Interviewer: The target is the beta-lactamase hydrolase-like protein phosphatase-like domain-containing protein from Alphaproteobacteria.

Target sequence: MDIRQIVEGFAAAPQLAPAEMAEAAAMGFRTILCNRPDGEQPGQPDAAEMEAAARAAGMEFRYLPVFPGAFPGDLIAGMQDALAECDTPILAYCRSGTRSTMLWALAEADKRPVGEIVEAGNRGGYDLQSLVPFLTARS

Starting nanobody, numbered sequentially along the chain: QLQLVESGGGLVQAGGSLRLSCTASGSTGSAGWFRQGPGKEREFVAVIAQTGSSTYYVDSVKGRFTISRDNAKNTLYLQMNSLKSEDTAVYYCAALDPETDILDYWGKGTRVTVSS

Backbone model:
């Protein structure tokens, strides 16, 4: 697994496999967030398959799909709810981890300075520069 | 390198229909439609996953617009029904670069004007 620590309690990753859920649990993760819409790529594990594997490993699972180019307010609110309600540490994934990190950033924009959010993304290897105008608008 | 060419725009009366097409010069990942109305910022309209099995729409077009794709023809479609004056915009096709996970490819747009 290619795990990218963003902040305490939240990490992002590229696409995970069902077989990796036991490893994620052994590493101490308590919640899996799937930010990848089903059907994006042939051979992609469906969210239902990932959920079954995550729950069998004793973790919570949430499906919050992030479609490219679309960050509606209800999606951001859903992420805020997940960050507040789910057991930590949280491991979120999409295709590359970029959209998971972007959604985290948007959900945290009203709580953290934009510079801290961008730096947290950089620690995980995610360039959030294109998001800065939107982060600023929400801060 | 990847080129996207929109077509199918035009003038239509409110309540009418149009079908937009976007032909790509090669295969794409997720692809979608955006629009920019007079004096407005560009806004998301609809997106469809590479396989065609997942779609997402902005609330203002749900039930009226249908996005689809034909991967054999590298073509994306937007069927627009029950058109309203607020749908007047330049419509842009966009595609996700599978290497960067960013919408890097944009067409030049096709104009849709809905008259009352």
């Amino acid at each position: 697994m290619d795990i990218r620590q963003i902040v305490e309690g939240f990490a992002a990753a590229p696409q995970l496999a069902p077989a990796e859920m036991a490893e994620a649990a052994a590493m101490g993760f308590r919640t899996i967030l799937c930010n990848r819409p089903d059907g994006e790529q042939p051979g992609q594990p469906d969210a239902a398959e990932m959920e079954a594997a995550a729950r069998a490993a004793g973790m919570e699972f949430r499906y919050l799909p992030v479609f490219p180019g679309a960050f509606p307010g209800d999606l951001i609110a859903g992420m805020q709810d997940a960050l507040a309600e789910c057991d930590t540490p949280i491991l979120a994934y999409c295709r590359s981890g970029t959209r998971s990190t972007m959604l985290w950033a948007l959900a945290e924009a009203d709580k953290r300075p934009v510079g801290e959010i961008v730096e947290a993304g950089n620690r995980g290897g995610y360039d959030l520069q294109s998001l800065v105008p939107f982060l600023t608008a929400r801060s | 390198q990847l080129q996207l060419v929109e077509s199918g725009g035009g003038l239509v009366q409110a309540g009418g229909s149009l079908r937009l097409s976007c032909t790509a010069s090669g295969s794409t990942g997720s692809a979608g439609w955006f629009r920019q109305g007079p004096g407005k910022e560009r806004e998301f309209v609809a997106v469809i996953a590479q396989t065609g099995s997942s779609t997402y729409y902005v609330d203002s077009v749900k039930g009226r617009f249908t996005i689809s794709r034909d991967n054999a023809k590298n073509t994306l479609y937007l069927q627009m029904n029950s058109l309203k004056s607020e749908d007047t915009a330049v419509y842009y096709c966009a595609a996700l670069d599978p290497e960067t996970d960013i919408l890097d490819y944009w067409g030049k747009g096709t104009r849709v004007t809905v008259s009352s």

Designer: However plausible, all structures and binding effects here are predictions, not measurements.

Interviewer: What happens with threonine in place of the binder's Ser54, valine in place of Leu96 and aspartate in place of Leu103?

Designer: Predicted affinity is far lower. Originally, Ser54 hydrogen-bonds to the backbone of target Asp38 and rests against target Phe67, while both leucines meet target Pro68. The variant cannot be placed reliably. A charge beside that nonpolar proline may be costly, but the substitutions' effects are inseparable.

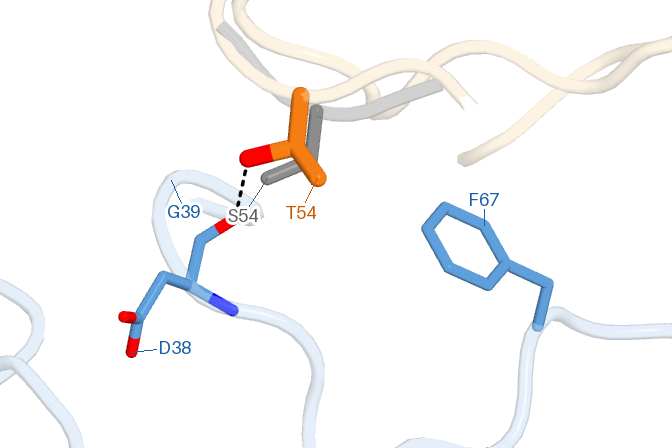
Threonine (orange) in place of Ser54 (gray), with target Asp38, Gly39 and Phe67 in blue. Throughout, dashed lines are the polar contacts of just the one model drawn; the text follows the consensus of the predictions, so the two can differ.

Interviewer: And glutamate in place of Gln50?

Designer: Predicted affinity increases greatly, making this the incumbent. Gln50 only grazes the target loop from Gly39 to Pro42, whereas Glu50 forms a backbone-to-backbone hydrogen bond with target Glu40. Binder Leu96 loses its packing on target Pro68. Since the new bond uses no side-chain atoms, glutamate may help indirectly, by adjusting the backbone's position.

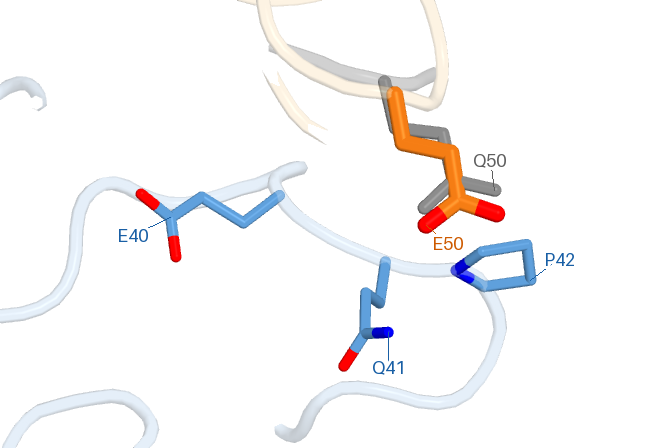
Glutamate in place of Gln50, beside target Glu40, Gln41 and Pro42.

Interviewer: What about aspartate in place of Ser54, valine in place of Thr55 and isoleucine in place of Leu96?

Designer: That scores far below the incumbent. Beforehand, Ser54 bonds to target Asp38's backbone, Thr55 brushes target Phe67, and Leu96 skims target Pro68 and Arg95. No dependable arrangement emerges afterward, so repulsion between the new aspartate and target Asp38 is only a possibility.

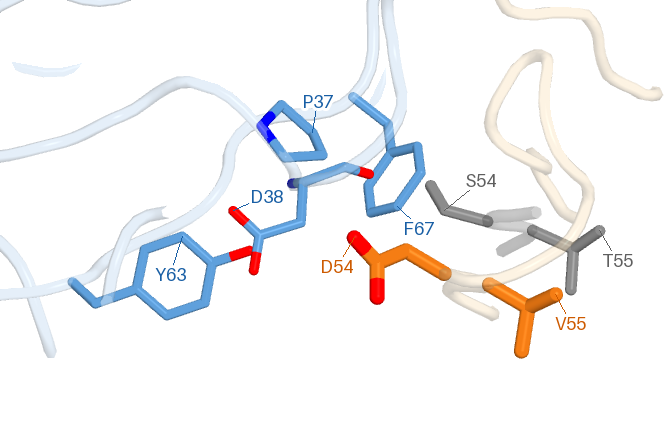
Aspartate in place of Ser54 and valine in place of Thr55, with target Asp38 and Phe67.

Interviewer: How does threonine in place of Leu103 fare?

Designer: It is predicted to destabilize the complex severely. Leucine lies against target Pro68, and with threonine the binding geometry becomes uncertain. A shorter, more polar side chain probably covers the proline ring poorly.

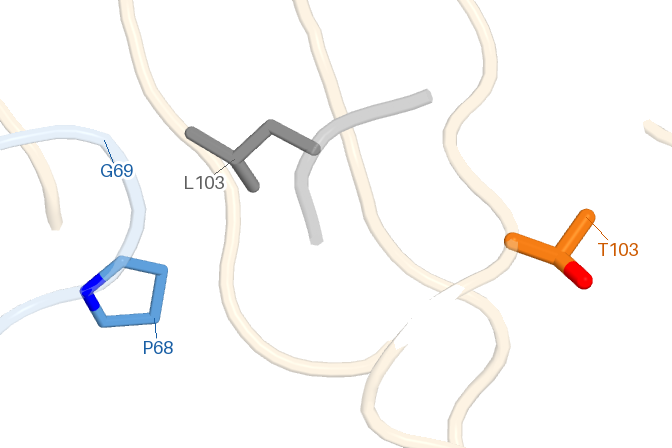
Threonine in place of Leu103, overlaid on the incumbent's pose near target Pro68 and Gly69.

Interviewer: And glycine in place of Glu50?

Designer: Predicted affinity decreases sharply. The backbone bond moves from target Glu40 to Gly39, which also gains contacts with binder Ala49 and Thr51. Binder Leu96 regains target Pro68, while binder Phe44 loses target Gly69. These exchanges don't explain the drop; glycine's flexibility might.

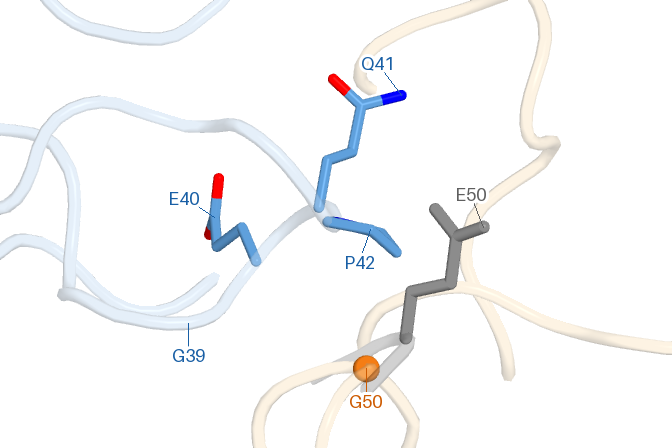
Glycine in place of Glu50, alongside target Gly39 through Pro42.

Interviewer: What does glutamate in place of Asp101 do?

Designer: It is predicted to diminish binding greatly. Asp101 makes salt bridges with target Arg95 and Arg99, and hydrogen-bonds to target Ser96, including its backbone. Glutamate keeps the charge but yields no trustworthy pose, suggesting that its extra carbon pushes the carboxylate out of a closely fitted site.

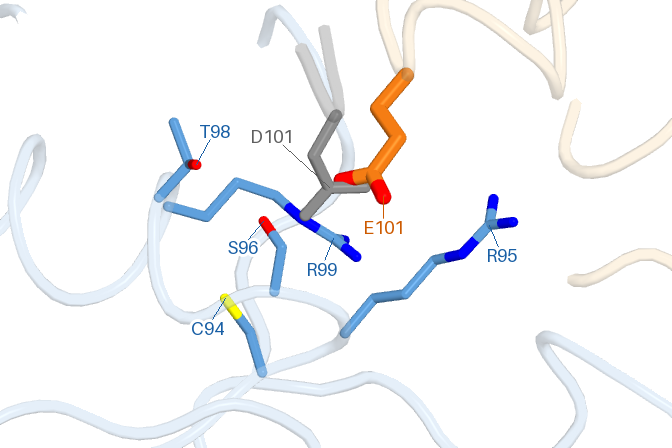
Glutamate in place of Asp101, with target Arg95, Ser96 and Arg99.

Interviewer: And methionine in place of Ala31?

Designer: Predicted affinity is higher, and Met31 is carried forward. Neither residue touches the target consistently, so contacts offer no explanation. Methionine could be supporting the binder's own loop structure.

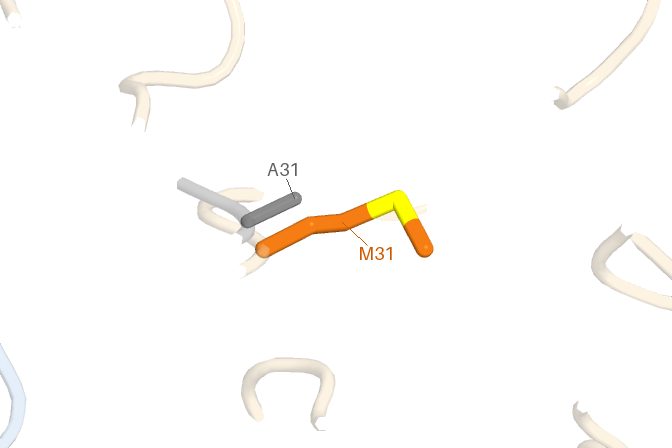
Methionine in place of Ala31, with no target residue close enough to draw.

Interviewer: What about glutamine in place of Ile102?

Designer: This variant scores far below the incumbent. Isoleucine lightly touches Thr98, Met102 and Ser130 on the target's helices; glutamine grazes only the latter two. Binder Glu50, Thr51 and Ser54 actually gain contacts, so the interface leaves the loss unexplained.

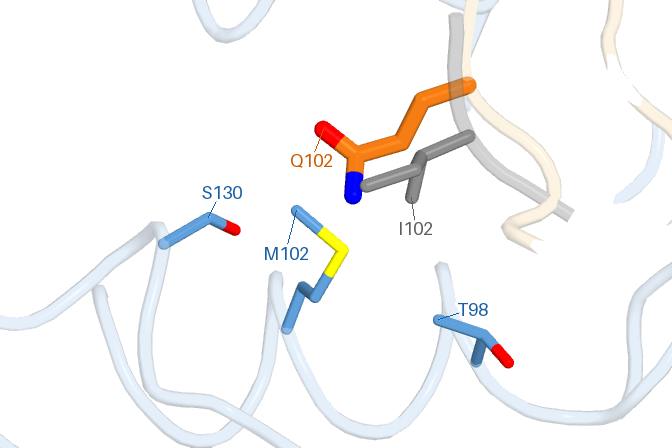
Glutamine in place of Ile102, near target Thr98, Met102 and Ser130.

Interviewer: With Met31 present, how does glutamate in place of Asp101 fare?

Designer: Predicted affinity is again much lower. Aspartate holds a salt bridge to target Arg95 and a hydrogen bond to target Ser96, while the glutamate variant has no reliable placement. Side-chain length appears to matter in both backgrounds.

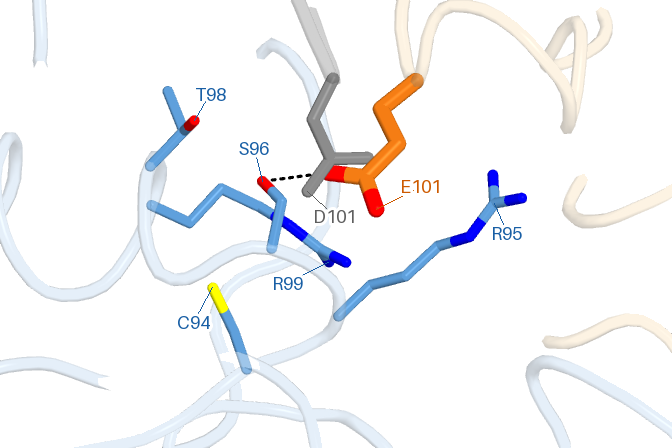
Glutamate in place of Asp101, beside target Cys94, Arg95 and Ser96.

Interviewer: And glutamate in place of Pro98?

Designer: It is predicted to boost binding and joins the incumbent. Proline's backbone hydrogen-bonds to target Arg95, whereas glutamate only brushes that residue, so direct contacts don't account for the gain. Longer-range attraction to the arginine, or a less constrained backbone, may contribute.

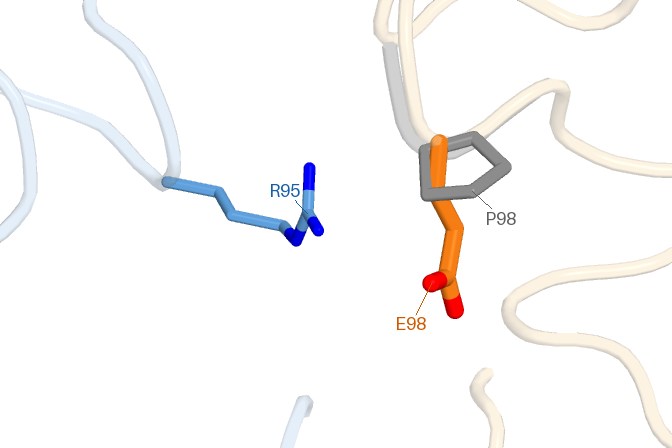
Glutamate in place of Pro98, with target Arg95.

Interviewer: What follows from isoleucine in place of Glu50, histidine in place of Thr51 and threonine in place of Ile102?

Designer: Together they are predicted to destabilize the complex greatly. Glu50 and Ile102 touch the target only lightly in the incumbent, but Thr51 bonds to target Gly39's backbone and nestles against target Gln41 and Pro42. Histidine may be too bulky there, although the variant's pose is uncertain and any of the substitutions could be responsible.

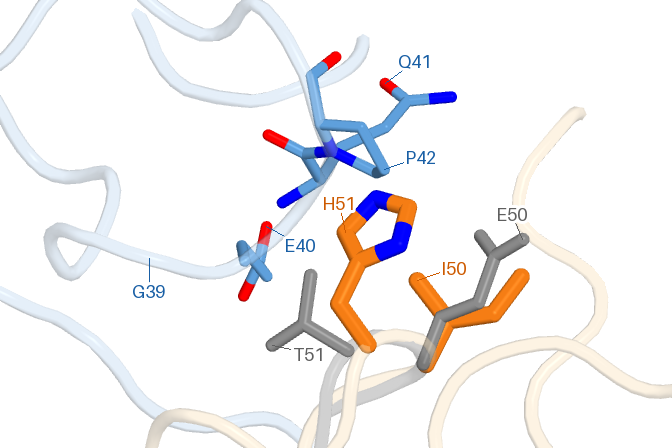
Histidine in place of Thr51 and isoleucine in place of Glu50, overlaid on the incumbent's pose beside target Gly39 through Pro42.

Interviewer: With Glu98 present, what about glutamine in place of Ile102?

Designer: Predicted affinity decreases. Glutamine now presses against target Met102, which isoleucine only skims. Binder Glu50 regains its backbone bond to target Glu40, and binder Ser54 and Tyr56 add packing on target Phe67 and Pro72, respectively. Added contacts again fail to track the outcome; perhaps isoleucine's branched, nonpolar shape helps organize the binder's loop.

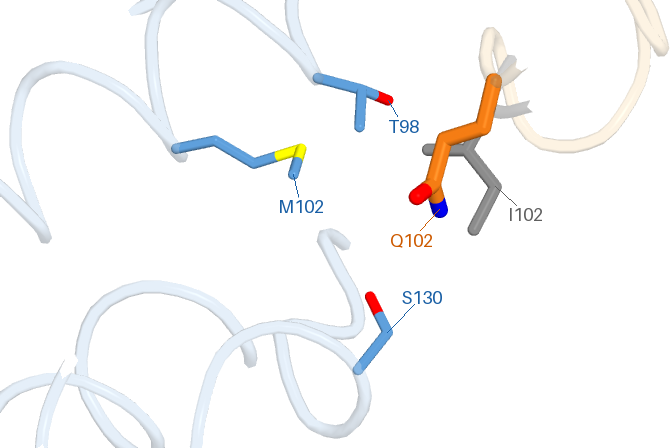
Glutamine in place of Ile102, with target Thr98, Met102 and Ser130.

Interviewer: How about glycine in place of Ser54, asparagine in place of Thr100 and alanine in place of Asp104?

Designer: The combination scores far below the incumbent. Position 54 loses its hydrogen bond to target Asp38 and its packing on target Gly39. Position 100 still grazes target Thr98, position 104 has no lasting contact either way, and binder Glu50 recovers its backbone bond. Glycine may loosen its loop, but no substitution is isolated here.

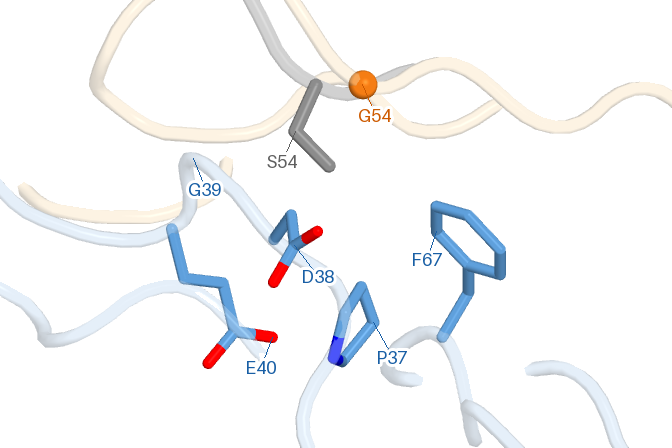
Glycine in place of Ser54, near target Asp38, Gly39 and Phe67.

Interviewer: And threonine in place of Asp101?

Designer: That is predicted to diminish binding severely. Aspartate engages target Arg95 and Ser96, while threonine gives no convincing bound arrangement and, being neutral, cannot form a salt bridge. Together with the glutamate variants, this suggests the site needs both negative charge and short reach.

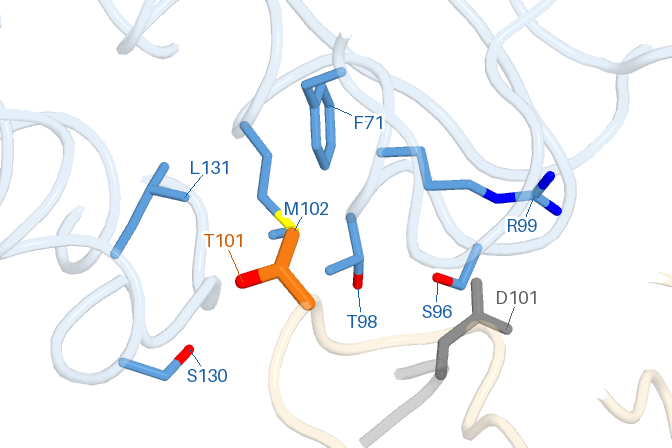
Threonine in place of Asp101, overlaid on the incumbent's pose near target Ser96, Thr98 and Arg99.

Interviewer: What about leucine in place of Gly29, arginine in place of Ser53 and alanine in place of Ser54?

Designer: They are predicted to stabilize the complex, and all are kept. Leu29 brushes target Gln41 and Arg95, where glycine has no steady contact. Arg53, like serine, grazes target Gly39. Ala54 gives up the hydrogen bond to target Asp38, while binder Leu96 settles against target Pro68 again. Arginine might suit the acidic target loop, but the credit belongs to the group.

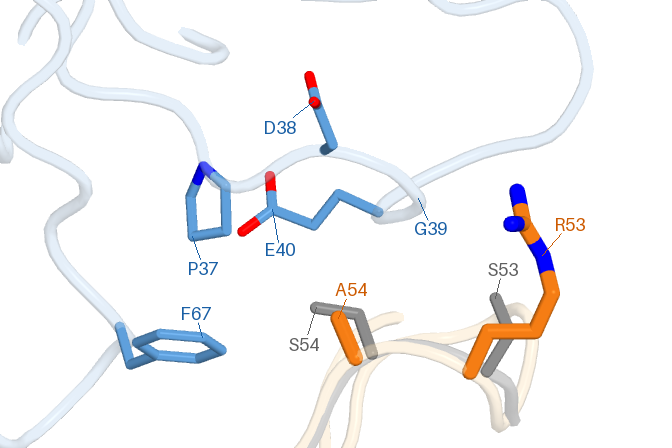
Alanine in place of Ser54 and arginine in place of Ser53, with target Asp38, Gly39, Glu40 and Phe67.

Interviewer: Which design ranks highest overall?

Designer: The one carrying Leu29, Met31, Glu50, Arg53, Ala54 and Glu98. Its predicted affinity is far higher than the starting nanobody's, and its interface is modelled confidently.

Its sequence: QLQLVESGGGLVQAGGSLRLSCTASGSTLSMGWFRQGPGKEREFVAVIAETGRATYYVDSVKGRFTISRDNAKNTLYLQMNSLKSEDTAVYYCAALDEETDILDYWGKGTRVTVSS

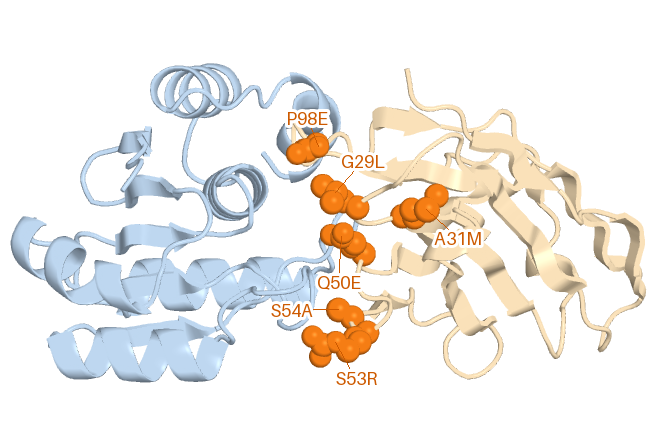
The whole complex, with the target pale blue, the binder pale orange and side chains differing from the start as orange spheres.

Interviewer: What does this target want from a binder?

Designer: The predictions favor aspartate at binder position 101, pairing with target Arg95 and Arg99 and hydrogen-bonding to target Ser96. Nearby, they prefer glutamate to proline at binder position 98, whose backbone bonds to target Arg95 in the top design.

Along the target's loop from Gly39 to Pro42, they favor the binder's small Ala49, its hydrogen-bonding Thr51, and Glu50, which now bonds to target Gln41. The target's stretch from Phe67 to Ala70 takes nonpolar and aromatic cover from binder Phe44, Val47, Tyr56, Leu96 and Leu103. Binder Met31 and Ile102 are preferred despite little or no direct contact, and Ser54's hydrogen bond is dispensable in at least one combination.

In the binder, the predictions argue against lengthening or neutralizing Asp101, making Ile102 or Leu103 polar, and putting glycine at position 50.